Designing an antibody Fv against an alphaproteobacterial monooxygenase

The target is a monooxygenase from Alphaproteobacteria: MGRVLAVVTYGLPEGTSREAAVQMFRDSIPRYMATEGLLRKNVLYREGLGGGAYLWESQEAAEAAYNPEWVAYMTEKYNQPPTVEFYEMPITMDREYDTVYDEGAVADAAE

The starting heavy (HC) and light (LC) variable domains, each numbered sequentially: VH: QVQLQQSGPDVVRPGVSVKISCKGSGYTFTDNFMHWVKQSHAKSLEWIGVIQPQNGNTKYNQKFKGKAAITVDKSSSTAYLELARLTSEDSAIYYCASLIFSTRTYYWGQGTSVTVSS VL: DIVLTQSPATLSVTPGDSVSLSCRASQTLMSSVHWYQQKSHESPRLLIKYAKTLVSGIPSRFSGSGSGTDFTLSINSVETEDFGMYFCQQSREFPLTFGAGTKLELK

The two are predicted to dock like this:
């Protein structure tokens, strides 16, 4: 019912430099800033691997984003399927912006 | 107001081909995949395949490979389903449908009846 | 391919009855199941998306429940306009698949 984290990883083409990968991620900023239901994306990178940790407002939003159309597209683009794992995120503690999200407090306020 | 408007009904003879159109409006056509579904009678819905309008890439249900061809014309926001070498088994209602990501909702066309008669 | 098994095949009811329609999947869908109503000579009408979410404009007497492999469409106090076919559809993986349907008819 509440917030969901989607952890997505995929293989980068052999020889992809960090700089090239970061530019690809940078080029995607306008699309993700416009994506309905996406609350936060942390881009993930290590040599040979790209991805993101995506905080979605709901399971529905996450599943609609990582649908079979998207999986087919990614599989063809990178010659292997992406890895997608979903986690409930009932509490978010953010020291950088000094905020706490707690789904229990939100649910009580809505009632 | 997402709308998927399909071409009208066809009555055709066995052995010919037909091409059905589906025009999408009220959303960004190229951002959303277009599916085709066959309904032979009230209970039998079968997924035919899907196309990505941006690049024309398709994926088909194995059952319809060699029977169906899905294409798009991006400039007219129109998808097409072509059915080859028709037999009576192909008599059905054919629907286009799209999952519109911004609303997370499947929208359906009104259906196109194809009748194959001797 | 993911097989969706709907039961019962036919459900005969009187207006005012409350009913539940079942859709069982051969493997987990998580929440990626959708419920449609189809009346004679019409296209499918989406009622419930992602197992539980009521589509805008659909009467609140319709509700969905379940996750994983067992899903239920419930109609609280059936009205005469509700008679027709009901299908579940999965969007977890290709090929997209549908149940064979449940016919809701007047007793």
């Amino acid at each position: 019912m509440g917030r969901v984290l989607a952890v997505v990883t995929y293989g980068l083409p052999e020889g992809t430099s960090r700089e090239a990968a970061v530019q690809m991620f940078r080029d995607s900023i306008p699309r993700y800033m416009a994506t309905e239901g996406l609350l936060r994306k942390n881009v993930l990178y290590r040599e040979g691997l790209g991805g993101g940790a995506y905080l979605w407002e709901s399971q529905e939003a996450a599943e609609a984003a990582y649908n079979p159309e998207w999986v087919a597209y990614m599989t063809e683009k990178y010659n292997q399927p992406p890895t997608v794992e979903f986690y409930e995120m009932p509490i978010t503690m953010d020291r950088e912006y000094d905020t706490v999200y707690d789904e229990g407090a939100v649910a009580d306020a809505a009632e | 107001q997402v709308q998927l408007q399909q071409s009208g009904p066809d009555v055709v003879r066995p052995g010919v081909s037909v091409k059905i159109s589906c025009k999408g409006s009220g959303y960004t056509f190229t951002d959303n995949f277009m599916h085709w579904v066959k309904q032979s009678h009230a209970k039998s819905l079968e997924w035919i395949g899907v196309i990505q309008p941006q690049n024309g890439n398709t994926k088909y249900n194995q059952k319809f490979k060699g029977k169906a061809a899905i294409t798009v014309d991006k400039s007219s926001s129109t998808a097409y389903l072509e059915l080859a070498r028709l037999t009576s088994e192909d008599s059905a209602i054919y629907y286009c449908a799209s999952l519109i990501f911004s609303t997370r909702t499947y929208y359906w066309g009104q259906g196109t009846s194809v009748t194959v008669s001797s | 391919d993911i097989v969706l098994t709907q039961s019962p095949a036919t459900l005969s009811v009187t207006p005012g009855d409350s009913v539940s329609l079942s859709c069982r999947a051969s493997q987990t869908l998580m929440s990626s199941v959708h419920w449609y109503q189809q009346k004679s000579h019409e296209s499918p009408r989406l009622l419930i998306k992602y197992a539980k979410t009521l589509v805008s404009g659909i009467p609140s007497r319709f509700s969905g429940s379940g996750s994983g492999t067992d899903f239920t469409l419930s109609i609280n106090s059936v009205e005469t306009e509700d008679f027709g076919m009901y299908f579940c559809q999965q969007s977890r993986e290709f090929p997209l698949t549908f149940g064979a349907g449940t016919k809701l008819e007047l007793k």

Every structure and binding effect described here is computed, not measured.

Problem: What does HC p.Gln52Asn / LC p.Met30Leu, in CDR-H2 and CDR-L1, do to the starting design?

Solution: Predicted affinity rises, and this variant becomes the reference. LC Met30 lay against target Phe86, whereas the branched leucine rests on target Glu63, perhaps fitting its aliphatic stem better. HC residue 52 only grazes target Tyr73 in either form.

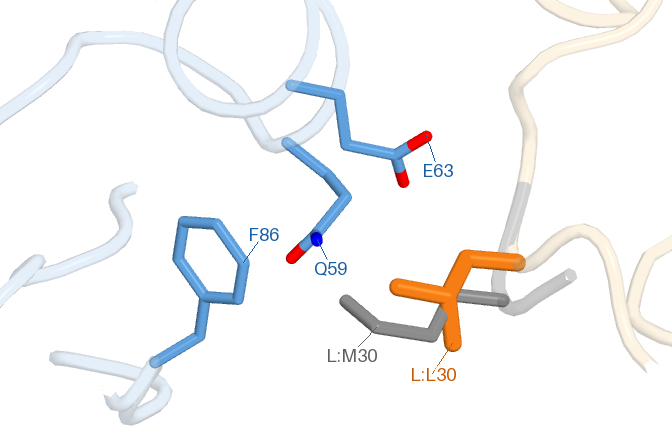
LC p.Met30Leu near target Gln59, Glu63 and Phe86, with the old side chain gray, the new one orange and the target blue. Only one of the repeated predictions is pictured each time, with dashes for its possible hydrogen bonds; the text follows the consensus of the predictions, so the two can differ.

Problem: How does HC p.Phe33Leu / LC p.Arg92Lys, in CDR-H1 and CDR-L3, compare with the reference?

Solution: It is predicted to bind much more weakly and is dropped. No reliable pose emerges. HC Phe33 covered target Glu69, while LC Arg92 only brushed target Pro68, so losing the broad ring is the likelier cause.

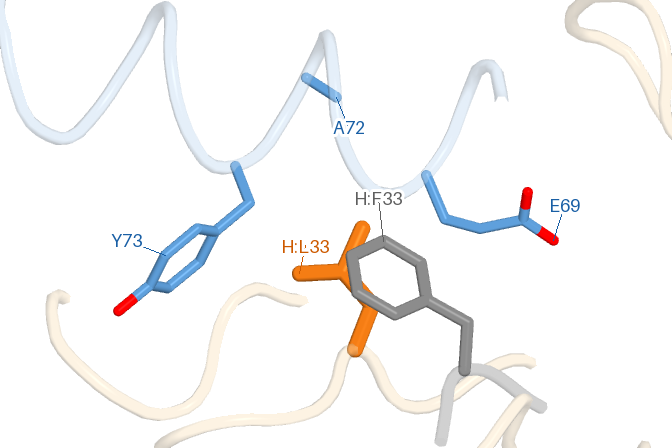
HC p.Phe33Leu near target Glu69, Ala72 and Tyr73.

Problem: What follows from HC p.Phe33Met / LC p.Ser31Gly, the latter in CDR-L1?

Solution: Predicted affinity falls sharply, so the reference stays. The binding mode becomes uncertain. Methionine lacks the flat face HC Phe33 offered target Glu69. Glycine removes the hydroxyl of LC Ser31 and may loosen a backbone that also hydrogen-bonded to target Glu63.

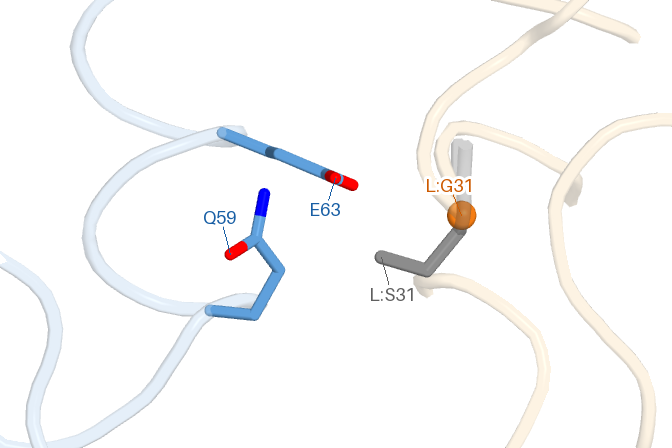
LC p.Ser31Gly near target Gln59 and Glu63.

Problem: What is the effect of LC p.Tyr50Leu / p.Phe94Gly, in CDR-L2 and CDR-L3?

Solution: The pair is computed to be highly unfavorable and is discarded. The Fv cannot be placed with confidence. LC Tyr50 lay on target Glu60 and Ala64, and LC Phe94 on target Pro68 and Glu69, so two rings that probably seat it against helical surface vanish together.

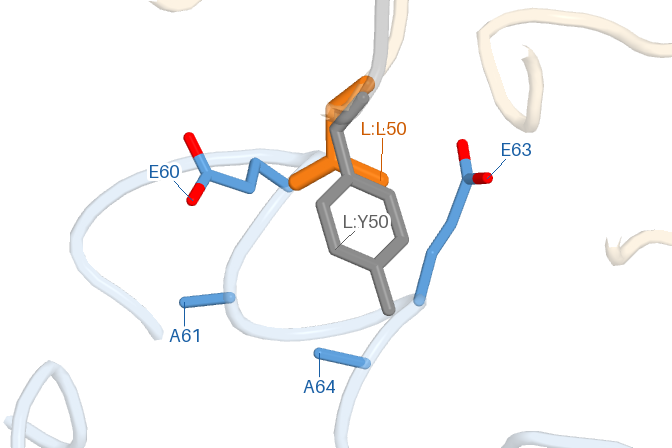
LC p.Tyr50Leu, laid onto the reference pose, near target Glu60, Glu63 and Ala64.

Problem: How does the design respond to HC p.Phe101Met / LC p.Tyr50Glu, the former in CDR-H3?

Solution: The modelled interaction gets weaker, and the reference stands. HC residue 101 moves from target Thr35 and Ala65 to Trp70. LC Glu50 still meets target Ala64 but loses Glu60, whose like charge may repel it. The salt bridge from HC Arg104 to target Glu57 also goes.

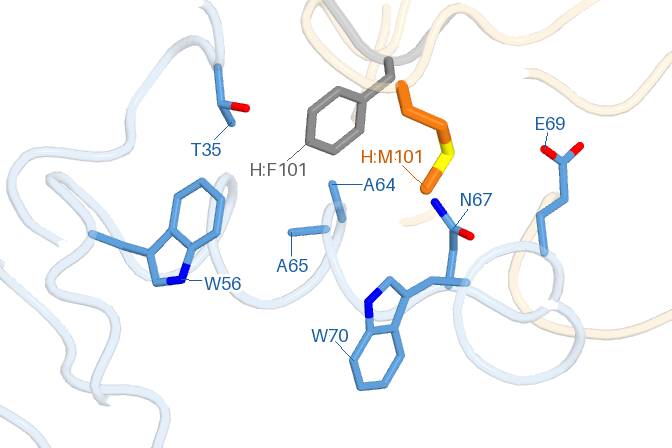
HC p.Phe101Met near target Thr35, Ala65 and Trp70.

Problem: What happens with LC p.Leu30Tyr / p.Phe94Ile?

Solution: This is expected to reduce affinity greatly and is not kept. No trustworthy pose is found. Tyrosine may be too bulky where LC Leu30 met target Glu63, and isoleucine offers target Pro68 and Glu69 less surface than LC Phe94 did.

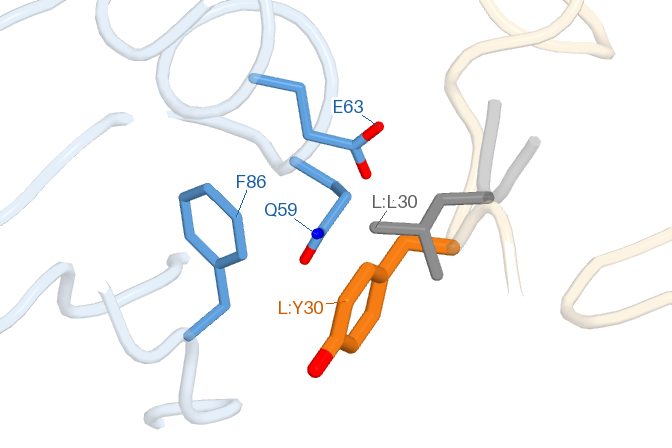
LC p.Leu30Tyr near target Gln59, Glu63 and Phe86.

Problem: How does HC p.Thr103Lys / LC p.Lys49His, in CDR-H3 and the framework, fare?

Solution: Predicted affinity falls, leaving the reference in place. HC residue 103 loses its faint touch on target Glu36, and HC Arg104 leaves target Ala61. LC residue 49 skims target Glu60 either way, but a mostly neutral histidine probably attracts that carboxylate less than lysine does.

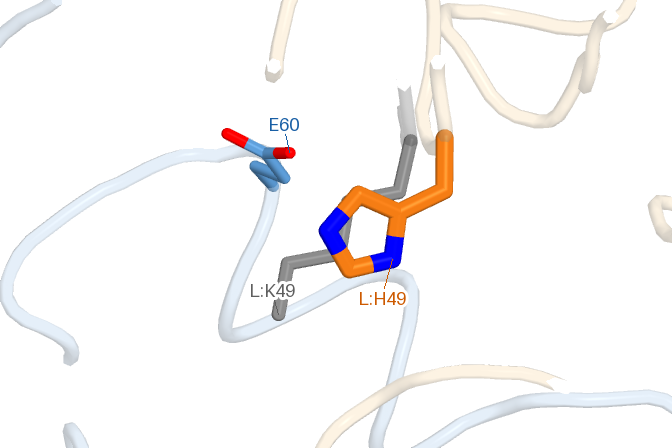
LC p.Lys49His near target Glu60.

Problem: What comes of HC p.Asn55Ser / p.Ser102Asn, in CDR-H2 and CDR-H3?

Solution: The variant is predicted to bind more tightly and becomes the reference. HC Asn55 hardly reached target Glu76, but serine, whose hydroxyl suits a carboxylate, hydrogen-bonds to it. That may explain the gain, since HC residue 102 stays in marginal contact with target Glu36.

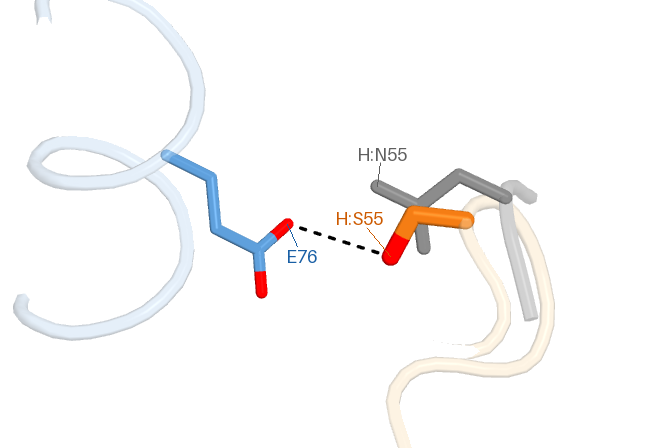
HC p.Asn55Ser near target Glu76.

Problem: What does LC p.Ser31Val / p.Val55Ile, in CDR-L1 and CDR-L2, change?

Solution: The modelled interaction gets stronger, and both mutations are carried forward. LC Val31 gives up serine's side-chain hydrogen bond to target Glu63, keeps the backbone one and adds packing against target Gln59. LC Arg92 gains a salt bridge to Glu63 and a hydrogen bond to the backbone of target Tyr66. These gains apparently outweigh losing the bond from HC Ser55 to target Glu76. LC residue 55 has no lasting target contact in either form.

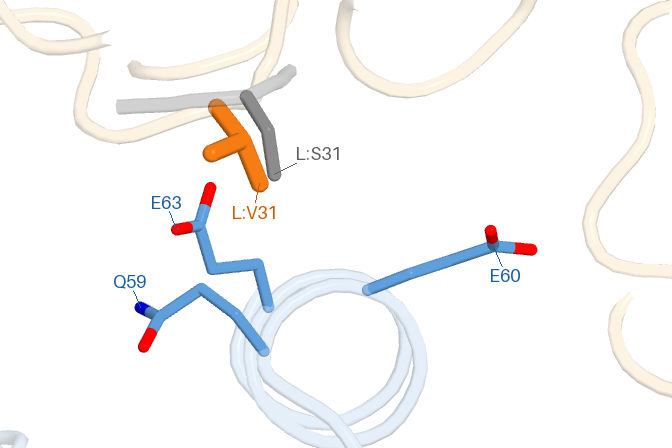
LC p.Ser31Val near target Gln59, Glu60 and Glu63.

Problem: What results from HC p.Arg104Met / LC p.Ser32Thr, in CDR-H3 and CDR-L1?

Solution: Predicted affinity falls steeply, and the variant is set aside. HC Arg104 formed salt bridges with target Glu57 and Glu60 and bonded to the Glu36 backbone, whereas uncharged methionine merely lies on target Ala64 and Ala65. LC Thr32 loses both of serine's hydrogen bonds to target Glu63, possibly because its extra methyl crowds the site.

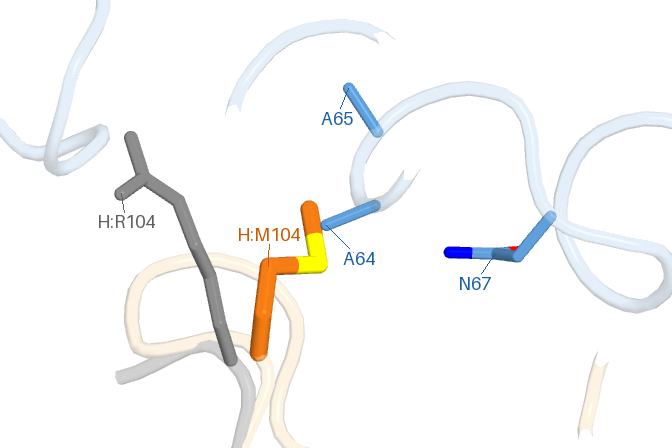
HC p.Arg104Met near target Ala64, Ala65 and Asn67, with the reference laid onto the new pose.

Problem: Where does HC p.Asn52Ile / LC p.Ser91Leu, the latter in CDR-L3, leave the design?

Solution: The change is computed to be strongly unfavorable, so the reference holds. The mutated sites explain little: HC residue 52 trades a light touch on target Tyr73 for one on Glu76, and LC residue 91 still grazes target Pro68. The added bulk may act indirectly, since HC Arg104 loses its bridge to target Glu57 and its packing on Glu60.

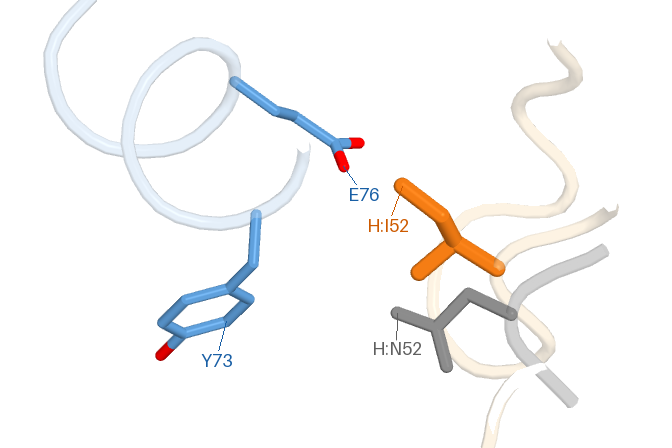
HC p.Asn52Ile near target Tyr73 and Glu76.

Problem: How does LC p.Leu30Ala / p.Tyr50Asn affect the complex?

Solution: It is predicted to bind far more weakly and is dropped. LC Ala30 keeps target Glu63 but cannot reach Phe86, which Leu30 also contacts in the current reference. LC Asn50 leaves target Glu60 and scarcely meets Ala64. The pose shifts, suggesting that the larger side chains brace the Fv.

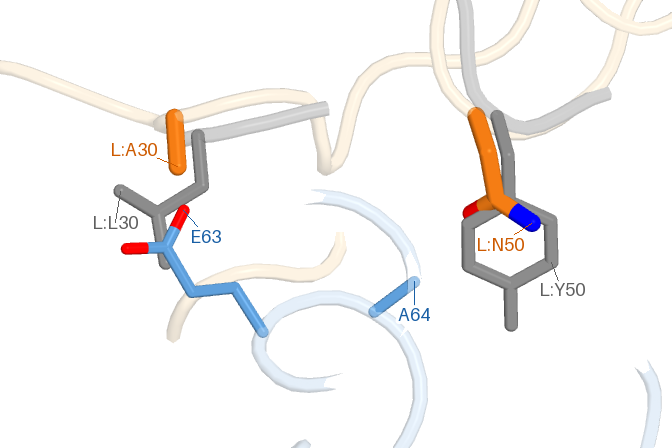
LC p.Leu30Ala / p.Tyr50Asn near target Glu63 and Ala64, with the reference laid onto the new pose.

Problem: What about HC p.Arg104Pro / LC p.Ser32Leu?

Solution: The modelled interaction gets much weaker, and neither mutation is kept. HC Pro104, short and uncharged, loses all of arginine's contacts. LC Leu32 exchanges the hydrogen bonds to target Glu63 for packing on Ala64, and the Fv moves. Nonpolar contact seems a poor substitute for these polar anchors.

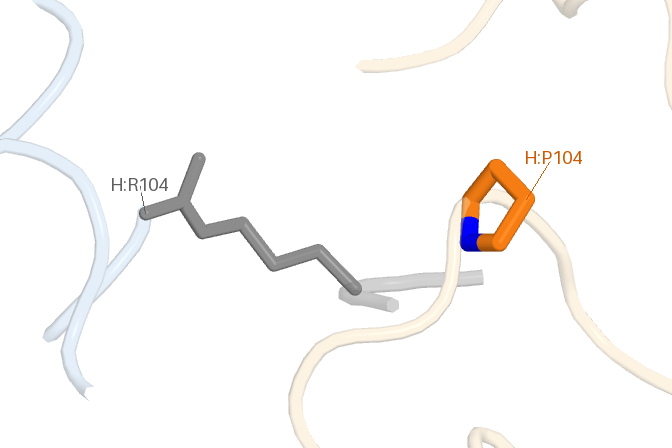
HC p.Arg104Pro, with the reference laid onto the new pose and no target residue close enough to draw.

Problem: What does HC p.Phe101Leu / LC p.Arg92Lys do?

Solution: Predicted affinity is essentially unchanged, and the reference is retained. HC residue 101 leaves target Ala65 and only brushes Ala64 and Asn67. LC Lys92 loses arginine's bonds to target Glu63 and Tyr66. Neither original side chain appears essential, which points further toward HC Phe33 in the second trial.

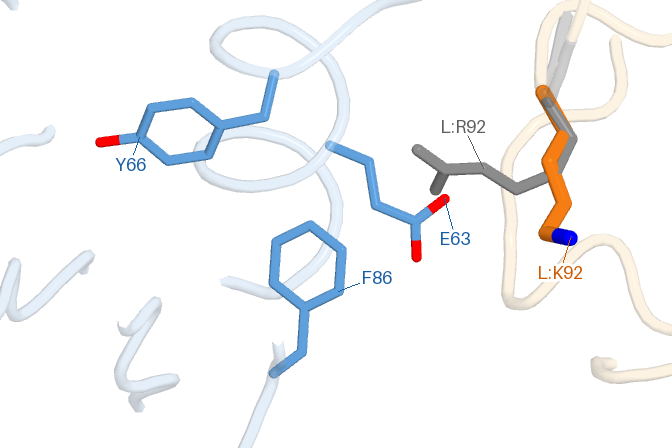
LC p.Arg92Lys near target Glu63, Tyr66 and Phe86.

Problem: What is the outcome of LC p.Val31Ala / p.Phe94Ile?

Solution: These mutations are expected to reduce affinity substantially and are discarded. LC Ala31 keeps the backbone bond to target Glu63 but loses Gln59. LC Ile94 holds target Pro68 but loses Glu69. Both smaller side chains cover less helix, so either could be responsible.

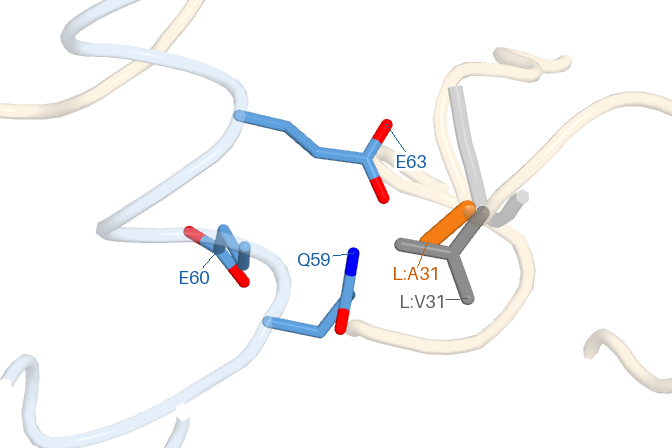
LC p.Val31Ala near target Gln59, Glu60 and Glu63.

Problem: How does LC p.Val31His / p.Ser32Asn measure against the reference?

Solution: The pair is computed to be unfavorable and is not adopted. LC His31 leaves target Gln59, lies against Glu60 and Glu63, and adds a hydrogen bond to Glu63. However, LC Asn32 loses both of serine's bonds to Glu63, and HC Arg104 loses its bridge to target Glu57. Polarity alone seems insufficient at LC position 32, where size probably matters too.

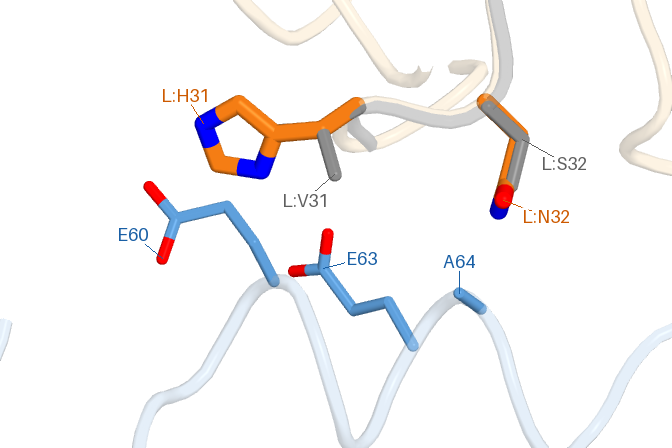
LC p.Val31His / p.Ser32Asn near target Glu60, Glu63 and Ala64, with the reference laid onto the new pose.

Problem: What happens on introducing HC p.Phe101Lys / LC p.Leu29Ile, in CDR-H3 and CDR-L1?

Solution: Predicted affinity rises, and the variant becomes the reference. The contacts do not explain why. HC Lys101 gives up phenylalanine's packing on target Ala65 without finding a stable partner, and LC residue 29 grazes target Glu63 as before. Added positive charge near an acidic surface may help at a distance.

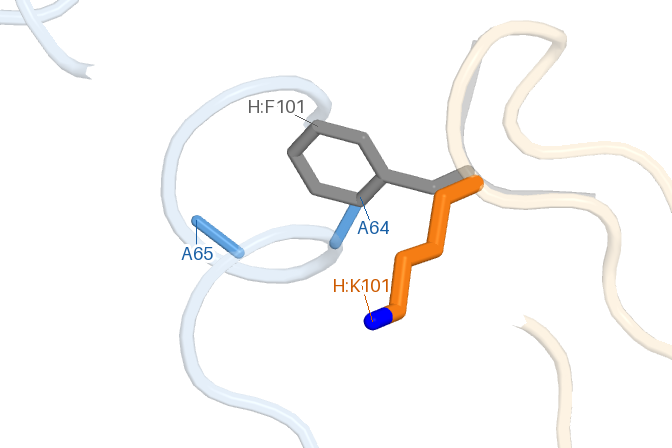
HC p.Phe101Lys near target Ala64 and Ala65.

That variant is the best overall, with a confidently modelled interface, and is predicted to bind far more tightly than the starting design. It carries HC p.Gln52Asn / p.Asn55Ser / p.Phe101Lys / p.Ser102Asn and LC p.Leu29Ile / p.Met30Leu / p.Ser31Val / p.Val55Ile.

Its sequence is: VH: QVQLQQSGPDVVRPGVSVKISCKGSGYTFTDNFMHWVKQSHAKSLEWIGVINPQSGNTKYNQKFKGKAAITVDKSSSTAYLELARLTSEDSAIYYCASLIKNTRTYYWGQGTSVTVSS VL: DIVLTQSPATLSVTPGDSVSLSCRASQTILVSVHWYQQKSHESPRLLIKYAKTLISGIPSRFSGSGSGTDFTLSINSVETEDFGMYFCQQSREFPLTFGAGTKLELK

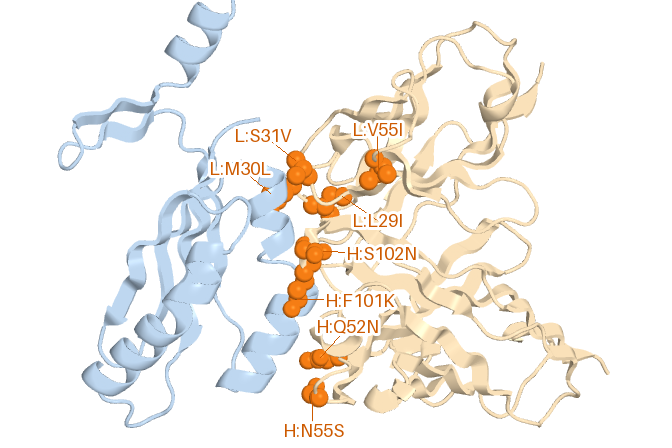
The final complex, with the target pale blue, the binder pale orange and side chains that differ from the start as orange spheres.

The predictions favor a binder that answers the target's helical glutamates with positive charge, hydrogen bonds and aromatic cover. Target Glu60 takes salt bridges from HC Arg104 and LC Lys49 and a hydrogen bond from LC Thr53. Target Glu63 is held by the small LC Ser32, the backbone of LC Val31 and the more replaceable LC Arg92. HC His35 bonds to target Glu69, and HC Asn57 to target Glu76.

Around these bonds, the models favor rings at HC 33 over target Glu69, LC 50 over target Glu60, Glu63 and Ala64, and LC 94 over target Pro68 and Glu69. Branched aliphatic side chains suit LC 30 and 31, beside target Phe86 and Gln59, while HC 101 needs no ring.

Mutations always came in pairs, so individual roles remain inferences. With that caution, the predictions argue against replacing those three rings, removing the charge at HC 104 or LC 49, enlarging LC Ser32, shrinking LC 30 or 31, and placing an acid beside target Glu60.